# An antibody against group V phospholipase A2

This site on group V phospholipase A2 mixes greasy and aromatic side chains with glutamines and exposed backbone. A binder has to shield the nonpolar parts from water without leaving the polar groups short of hydrogen-bond partners.

Target sequence: MKGLLPLAWFLACSVPAVQGGLLDLKSMIEKVTGKNALTNYGFYGCYCGWGGRGTPKDGTDWCCWAHDHCYGRLEEKGCNIRTQSYKYRFAWGVVTCEPGPFCHVNLCACDRKLVYCLKRNLRSYNPQYQYFPNILCS

Starting antibody Fv: VH: EVKLEESGGGLVQPGGSMKLSCVASGFAVLLFTMNWVRQSPEKGLDWVAEIQLKDNKVVTHYAESVKGRFTISRDDSKNSVYLQMNNLRPEDTGIYYCTPDAGPLVYWGQGTLVTVSA VL: DVVMTQTPLSLPVSLGDQASISCRSSQSLLDSDGDTLLHWFLQKPGQSPKLLIYKVSYRFSGVPERFSGSGSGTDFTLKISRVEAEDLGVYFCSQDGKGPVTFGGGTKLEIK

A model of the two together, with the target as the first chain:
Amino acid sequence: MKGLLPLAWFLACSVPAVQGGLLDLKSMIEKVTGKNALTNYGFYGCYCGWGGRGTPKDGTDWCCWAHDHCYGRLEEKGCNIRTQSYKYRFAWGVVTCEPGPFCHVNLCACDRKLVYCLKRNLRSYNPQYQYFPNILCS
Amino acid sequence: EVKLEESGGGLVQPGGSMKLSCVASGFAVLLFTMNWVRQSPEKGLDWVAEIQLKDNKVVTHYAESVKGRFTISRDDSKNSVYLQMNNLRPEDTGIYYCTPDAGPLVYWGQGTLVTVSA
Amino acid sequence: DVVMTQTPLSLPVSLGDQASISCRSSQSLLDSDGDTLLHWFLQKPGQSPKLLIYKVSYRFSGVPERFSGSGSGTDFTLKISRVEAEDLGVYFCSQDGKGPVTFGGGTKLEIK
């Protein structure tokens, strides 16, 4: 798998390269799930926040697995997933991605799919996986 | 790997000033609420200050014991957090840690010692 | 601010003994989401604090099963079923759900 990006929203390689899109993702998670994004999902399982190997631990972790792959496809098409921002609206329980260039719209779509998946899996959220070290992922 | 490196501590006389630095790696300080927490033999662990980005605005809070004397700031381009300490008092003596808010304070550096003594 | 009171201040033990440390908060730590944000740390000499237990009873990665946490509301307990030499140090409770993070005064676990 080419240059896994499962850690994109928590990597701190270059600070100017970590803006925009990750702030949008954080906002969307918090609006849709009602949970603080970093504390609940920043270190969760094998794929949320960190991740990139092993079998996902549960439904929530599978959401993050799918999101990591969604980001990977966009990076292969030349999108800068760490810095690309987009506009969205959240109203009446619905996330609406605003029209725009390919990378804007498709990054928003990746994040929208994630947050709906996380919401569907809130009942099975397991605090035991909340701070799961990647070295334990196989 | 998440890593925090505090620096800038030392010996200072009462009434003096000092600036602490914290360089983070493995995460972006922009995304987190960042804290200073200090530890002394007399007071144990006590929270000093926090800084976060909320609704695109920088928001800071301080413990009452340091309010008006200490200023927390950050430089996102250097992934760093700072604590400017003015009008220092002997009770400010301690080891100062920089920590991201991950719920519990999971990640700590080794800290930097501040000694306020005549 | 929430005051966290730990007892005892010092807990001498023999290796292999069970140890029990109490933490009491000045107000309930149960939040509206049903979470209780009460955590336990161990600090060994010359080191920074390290997380042991979060949200009352969840062991952090790498923490042995002999550590367990329990409690609710304002009254919380950390138990070590069989104390080993590497368990020695100062234990702190903390809360971060009600106002700024606050810590207990610490309990030193030491050999008799």
């Amino acid at each position: 798998m080419k240059g896994l990006l499962p850690l994109a929203w928590f990597l701190a390689c270059s600070v100017p390269a970590v803006q925009g899109g990750l702030l949008d993702l954080k906002s969307m998670i918090e609006k849709v799930t009602g949970k603080n994004a970093l504390t609940n999902y920043g270190f969760y399982g094998c794929y949320c926040g960190w991740g990139g190997r092993g079998t996902p631990k549960d439904g929530t972790d599978w959401c993050c697995w799918a999101h990591d792959h969604c980001y990977g496809r966009l990076e292969e098409k030349g999108c800068n997933i760490r810095t690309q921002s987009y506009k969205y609206r959240f109203a009446w329980g619905v996330v609406t991605c605003e029209p725009g260039p390919f990378c804007h719209v498709n990054l928003c779509a990746c994040d929208r799919k994630l947050v709906y998946c996380l919401k569907r899996n809130l009942r099975s959220y397991n605090p035991q996986y909340q701070y799961f070290p990647n070295i334990l992922c196989s | 790997e998440v890593k925090l490196e505090e620096s800038g501590g030392g010996l200072v006389q009462p009434g003096g000033s000092m600036k602490l630095s914290c360089v983070a790696s493995g995460f972006a300080v922009l995304l987190f609420t960042m804290n200073w927490v200090r530890q002394s033999p007399e007071k144990g662990l006590d929270w000093v200050a926090e800084i976060q980005l909320k609704d695109n605005k920088v928001v800071t809070h301080y413990a009452e014991s340091v309010k008006g004397r200490f200023t927390i700031s950050r430089d996102d381009s250097k992934n760093s957090v700072y604590l400017q300490m003015n009008n220092l008092r002997p009770e400010d003596t301690g080891i100062y840690y920089c920590t991201p808010d991950a719920g519990p304070l999971v990640y700590w550096g080794q800290g930097t010692l501040v000694t306020v003594s005549a | 601010d929430v005051v966290m009171t730990q007892t005892p201040l010092s807990l001498p033990v023999s290796l292999g003994d069970q140890a029990s440390i109490s933490c009491r908060s000045s107000q309930s730590l149960l939040d509206s989401d049903g979470d209780t944000l009460l955590h336990w740390f161990l600090q060994k000499p010359g080191q920074s604090p390290k997380l042991l237990i979060y949200k009352v009873s969840y062991r952090f990665s790498g923490v042995p099963e002999r550590f367990s946490g329990s409690g609710s509301g304002t009254d919380f307990t950390l138990k070590i079923s069989r104390v080993e030499a590497e368990d020695l140090g100062v234990y702190f409770c903390s809360q971060d759900g009600k106002g700024p993070v606050t810590f207990g005064g610490g309990t030193k676990l030491e050999i008799k």

All structures and binding outcomes here are computed, and none is measured. Residues are numbered sequentially along each chain. Each candidate is built from the best design so far, called the parent, and compared with it.

## Heavy-chain loops H1 and H3

Heavy-chain Phe32 rests on the target's Leu38 and Phe43. With F32V, would the modelled complex be more or less stable?

Prediction: Less stable. Valine still touches Leu38 but loses Phe43, and heavy-chain Ala28 leaves target Val18. The smaller side chain probably fills this hydrophobic space less well.

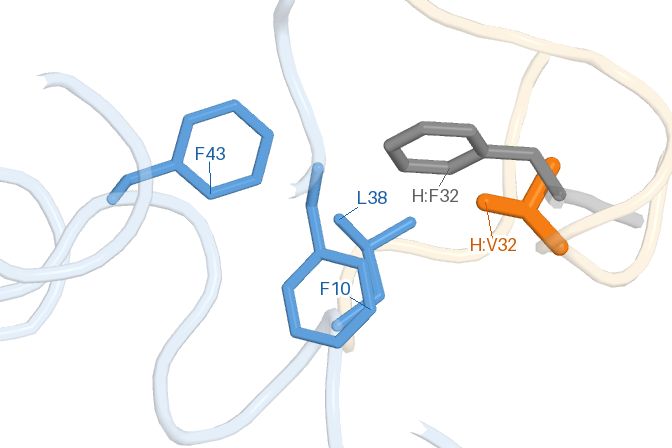
Heavy-chain F32V near target Phe10, Leu38 and Phe43, with the old side chain gray, the new one orange and target residues blue. Throughout, dashed lines are the polar contacts of just the one model drawn; the text counts only contacts that most of the models share.

Heavy-chain Val106 lies against target Tyr131. Would V106I give a firmer predicted hold?

Prediction: Yes, firmer, and this candidate becomes the parent. Isoleucine keeps the Tyr131 contact, and its extra carbon may fit the ring more snugly, although heavy-chain Phe32 slips off target Phe43.

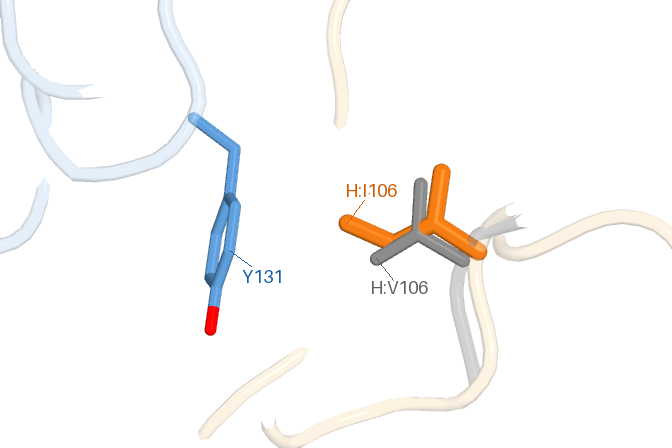
Heavy-chain V106I beside target Tyr131.

Heavy-chain Phe32 now leans on target Leu38. Does F32I leave predicted binding better or worse?

Prediction: Worse. Isoleucine also touches Leu38, so the contacts do not explain the decline. Taken with the valine result, it suggests that a broad ring suits this position better than a branched aliphatic group.

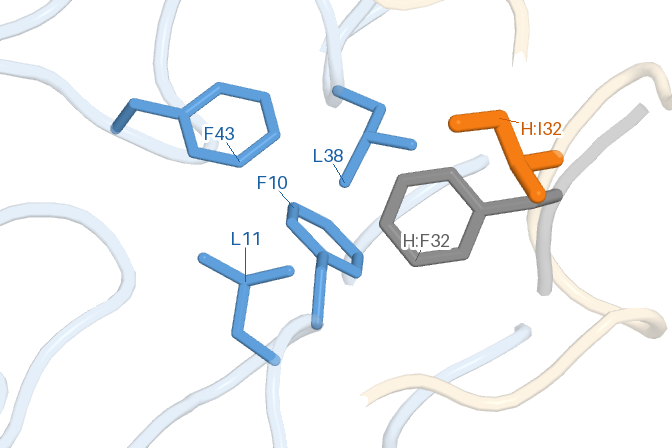
Heavy-chain F32I near target Phe10, Leu11, Leu38 and Phe43.

Heavy-chain Gly103 only grazes target Thr39 and Tyr131. Is the G103S candidate expected to bind more weakly or more strongly?

Prediction: Far more weakly. Serine packs on Thr39 and makes a backbone hydrogen bond to Tyr131, and heavy-chain Asp101 also reaches Thr39. However, heavy-chain Ala102 loses its own bond to Tyr131 and its contact with target Phe43, while heavy-chain Ala28 leaves target Val18. The loop may depend on glycine's small size or backbone freedom.

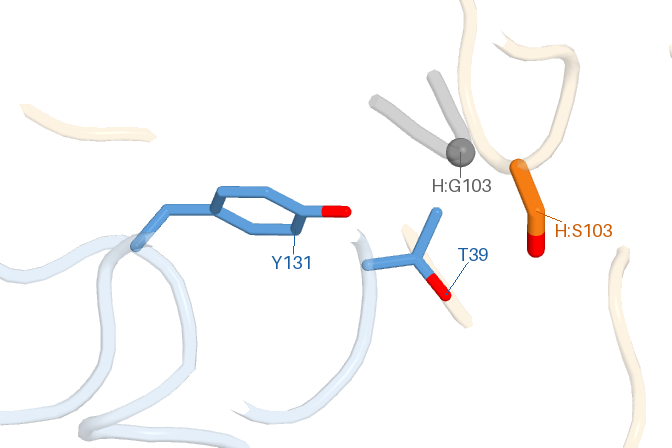
Heavy-chain G103S with target Thr39 and Tyr131.

## Loop L2 and its partners across the interface

Light-chain Tyr58 covers target Pro127 and Gln128. How does Y58W affect computed affinity?

Prediction: No discernible effect, so tyrosine stays. Tryptophan covers the same residues, and either flat ring appears to serve.

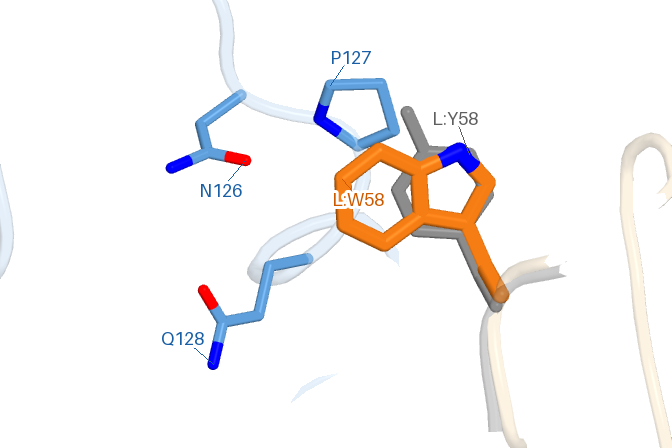
Light-chain Y58W near target Asn126, Pro127 and Gln128.

Heavy-chain Gly26 forms a backbone-to-backbone hydrogen bond with target Ala12, heavy-chain Ala28 touches target Val18, and light-chain Lys55 hydrogen-bonds to target Gln130. What happens to predicted affinity with heavy-chain G26F and A28T plus light-chain K55N?

Prediction: It falls sharply. Phe26 and Thr28 merely brush the target's N-terminal stretch, giving up the earlier contacts. Asn55 keeps the Gln130 bond, and light-chain Asp35 gains a salt bridge to target Lys35. A poorer seat for loop H1 is plausible, but no single change can be blamed.

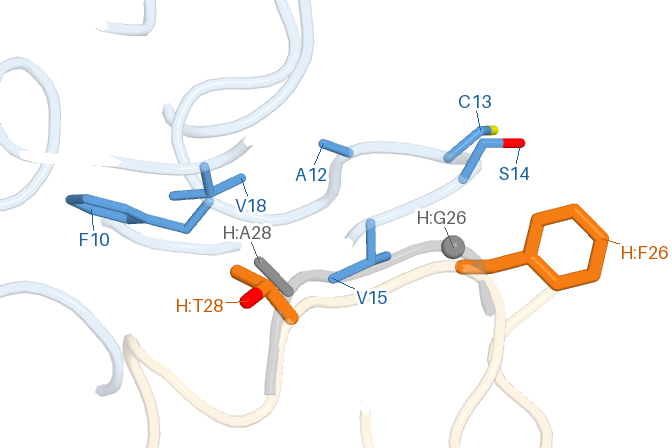
Heavy-chain A28T and G26F near target Phe10, Ala12, Cys13, Ser14, Val15 and Val18.

Heavy-chain Pro104 sits against target Tyr131. Would P104L make the modelled complex more or less stable?

Prediction: Much less stable. Leucine still meets Tyr131, and heavy-chain Gly103 gains a backbone bond to target Thr39, but heavy-chain Ala28 and Leu31 both lose target Val18. In this parent, accommodating leucine may pull loop H1 out of place.

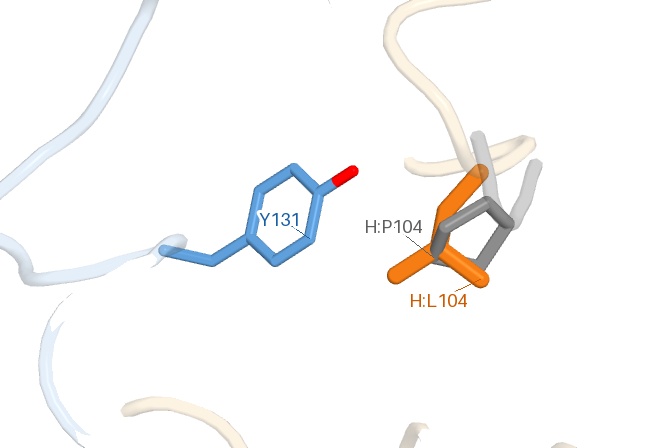
Heavy-chain P104L beside target Tyr131.

Light-chain Phe60 also packs against target Tyr131. With F60R, would the predicted hold be firmer?

Prediction: No, about as firm as before, and the parent stays. Arginine hydrogen-bonds to the Tyr131 backbone and lies against target Pro133. Elsewhere, the binder picks up contacts with target Phe43 and Phe132 but sheds some with Val18 and Leu23, so gains and losses may cancel.

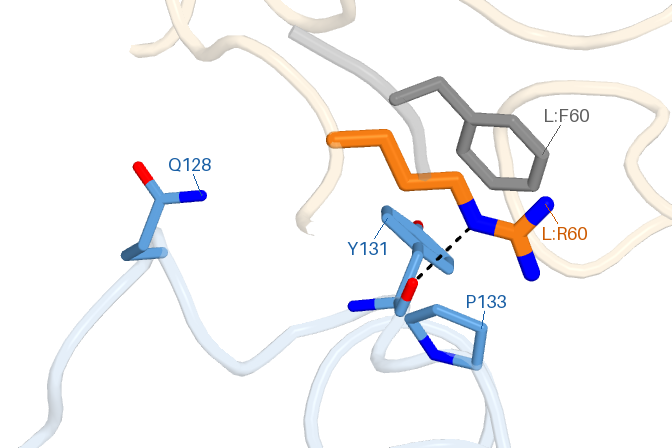
Light-chain F60R with target Gln128, Tyr131 and Pro133.

Light-chain Tyr54, a framework residue, hydrogen-bonds to the backbone of target Pro127 and packs on target Tyr131. Is predicted binding better or worse with Y54R?

Prediction: Far worse. Arginine preserves the hydrogen bond but not the packing, and light-chain Lys55 loses its bond to target Gln130. A hydrogen-bond donor alone seems insufficient here.

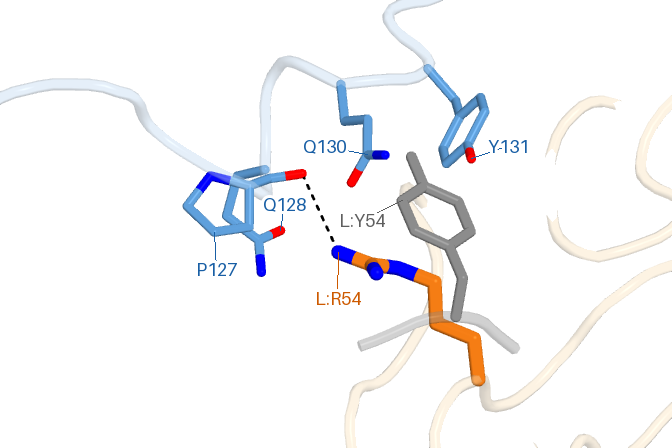
Light-chain Y54R near target Pro127, Gln128, Gln130 and Tyr131.

Would light-chain Y54L, replacing that same tyrosine against target Pro127 and Tyr131, be expected to bind more weakly or more strongly?

Prediction: Far more weakly. The complex cannot be placed reliably, so its contacts are unknown. Both replacements suggest that this position needs tyrosine's combination of ring and hydroxyl.

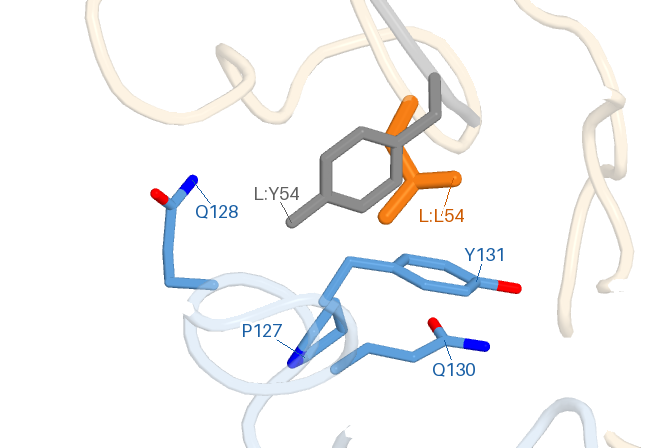
Light-chain Y54L near target Pro127, Gln128, Gln130 and Tyr131.

## Loop H1 and the wider interface

In the parent, heavy-chain Gly26 bonds to the backbone of target Ala12, heavy-chain Ala28 touches target Val18, and light-chain Phe60 meets target Tyr131. How do heavy-chain G26A and A28P, together with light-chain F60R, affect computed affinity?

Prediction: Affinity increases, and all three changes carry forward. The binder shifts, bringing heavy-chain Phe27, Pro28 and Phe32 onto target Trp50, which Ala26 just skims. Heavy-chain Phe32 regains target Phe43, while heavy-chain Leu31 leaves target Phe10 and Val18. Arg60 again engages the Tyr131 backbone and Pro133.

Burying the large tryptophan ring is a likely benefit. F60R alone makes little difference, which points toward the heavy-chain pair or the combination, without isolating any one change.

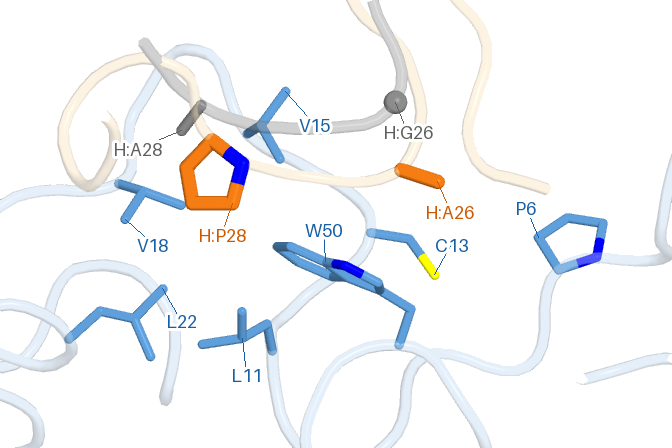
Heavy-chain A28P and G26A near target Pro6, Leu11, Cys13, Val15, Val18, Leu22 and Trp50.

Heavy-chain Leu30 touches target Leu23. What happens to predicted affinity with L30M?

Prediction: It holds steady, and leucine remains. Methionine rests on target Gln19 instead, apparently exchanging one contact for a comparable one.

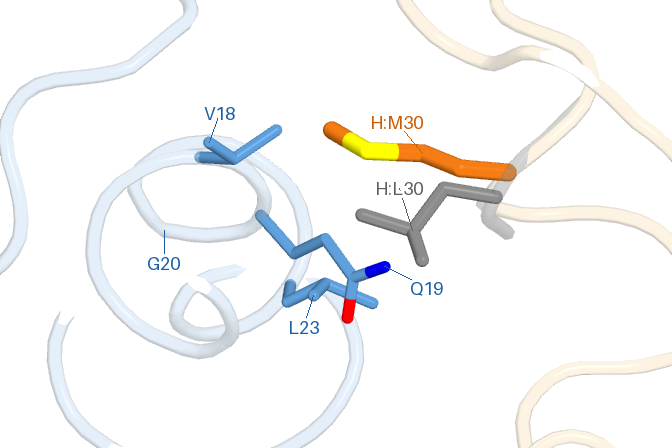
Heavy-chain L30M near target Val18, Gln19, Gly20 and Leu23.

Heavy-chain Pro28 lies on target Trp50. With P28D, is the modelled complex more or less stable?

Prediction: Less stable. The binder moves, and aspartate touches target Leu22 and forms a salt bridge with target Arg82. The charge pair probably cannot repay the loss of proline's rigid, nonpolar fit on the tryptophan.

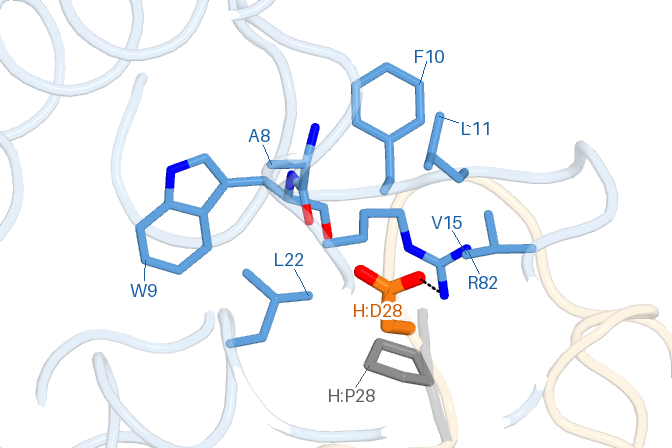
Heavy-chain P28D near target Ala8, Trp9, Phe10, Leu11, Val15, Leu22 and Arg82.

Heavy-chain Leu30 meets target Leu23, heavy-chain Tyr107 meets target Phe43, and light-chain Tyr58 meets target Pro127. Would heavy-chain L30D and Y107T with light-chain Y58S firm up the predicted hold?

Prediction: No, it is far looser, and no trustworthy arrangement emerges. Each change puts a smaller, more polar group where there was nonpolar packing. That likely explains the drop, though their separate shares are unknown.

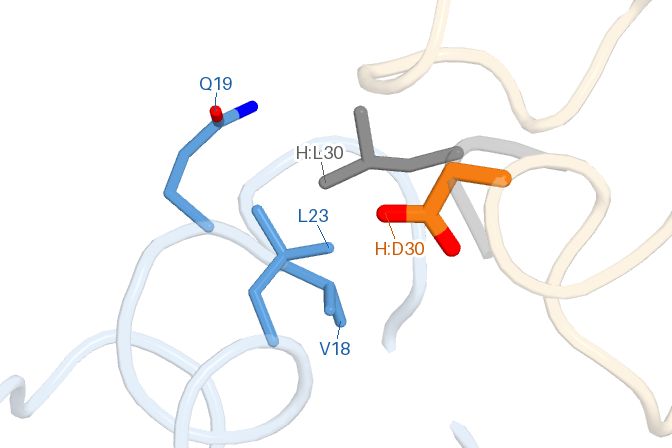
Heavy-chain L30D, laid onto the parent's pose, near target Val18, Gln19 and Leu23.

## Loops L1 and H3

Light-chain Asp31 has no lasting contact with the target. Does D31G leave predicted binding better or worse?

Prediction: Neither, so aspartate stays. Glycine makes no steady contact either, which is probably why the change matters little.

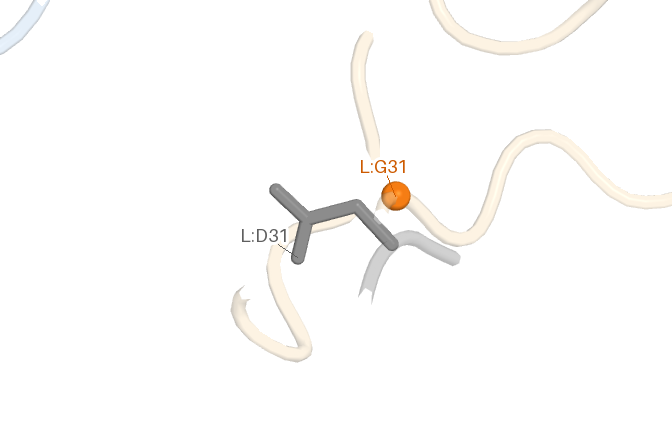
Light-chain D31G, with no target residue close enough to draw.

Heavy-chain Pro104 still rests on target Tyr131. In the current parent, is P104L expected to bind more weakly or more strongly?

Prediction: More strongly, and this candidate becomes the parent. Leucine keeps the Tyr131 contact, and light-chain Leu51 joins it on the ring. The same change is strongly unfavorable in the earlier parent, where loop H1 loses target Val18. With that loop now seated on target Trp50, the binder may be able to take leucine without the penalty.

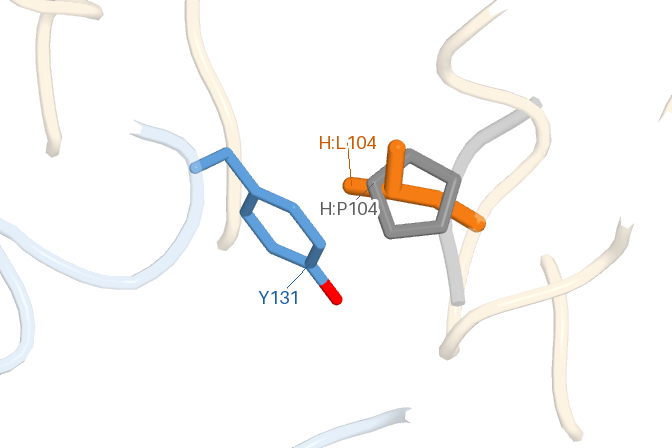
Heavy-chain P104L in the current parent, beside target Tyr131.

Heavy-chain Ile106 touches both Phe43 and Tyr131 of the target. What does I106F do to computed affinity?

Prediction: Affinity decreases steeply. Phenylalanine touches both rings too, and light-chain Ser61 reaches target Pro133, but light-chain Leu51 loses Tyr131. The larger side chain probably crowds a space that isoleucine already fills.

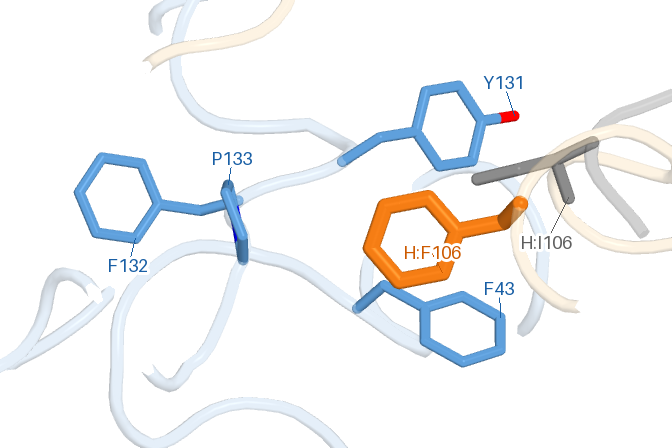
Heavy-chain I106F with target Phe43, Tyr131, Phe132 and Pro133.

## What this target wants

The best design carries heavy-chain G26A, A28P, P104L and V106I with light-chain F60R. Its interface is modelled with confidence, and it is predicted to bind far better than the starting antibody.

Final sequence: VH: EVKLEESGGGLVQPGGSMKLSCVASAFPVLLFTMNWVRQSPEKGLDWVAEIQLKDNKVVTHYAESVKGRFTISRDDSKNSVYLQMNNLRPEDTGIYYCTPDAGLLIYWGQGTLVTVSA VL: DVVMTQTPLSLPVSLGDQASISCRSSQSLLDSDGDTLLHWFLQKPGQSPKLLIYKVSYRRSGVPERFSGSGSGTDFTLKISRVEAEDLGVYFCSQDGKGPVTFGGGTKLEIK

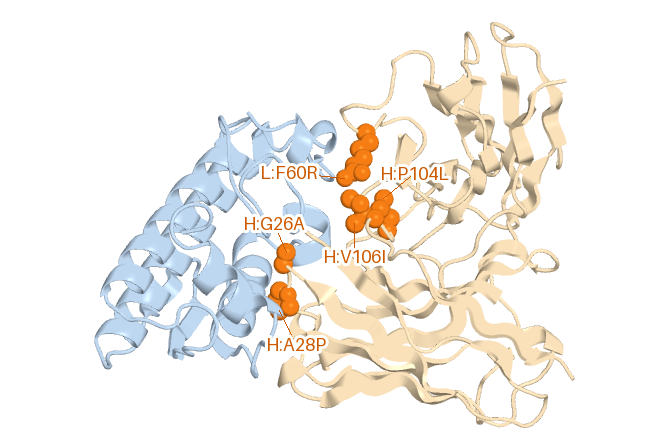
The final complex, with the target pale blue, the binder pale orange and side chains that differ from the start as orange spheres.

The predictions favor a close, largely nonpolar enclosure of target Tyr131. Heavy-chain position 106 does best with isoleucine, and position 104 prefers leucine only in the later, shifted arrangement. Light-chain position 54 favors tyrosine, which both packs on that ring and bonds to the nearby target backbone. Heavy-chain Gly103 is best kept, beside Ala102 and its backbone bond to target Tyr131.

Loop H1 supplies another hydrophobic surface. Heavy-chain Pro28 and Phe32 are favored, covering target Trp50 alongside heavy-chain Phe27, while Phe32 also reaches target Leu38 and Phe43. There is more latitude at heavy-chain 30 (leucine or methionine), light-chain 58 (tyrosine or tryptophan) and light-chain 60 (phenylalanine or arginine).

The predictions argue against trading the rings at heavy-chain 32 or light-chain 54 for non-aromatic groups, putting a ring at heavy-chain 106, or making several packing residues small and polar at once. They also warn against accepting a new hydrogen bond or salt bridge at the cost of established packing.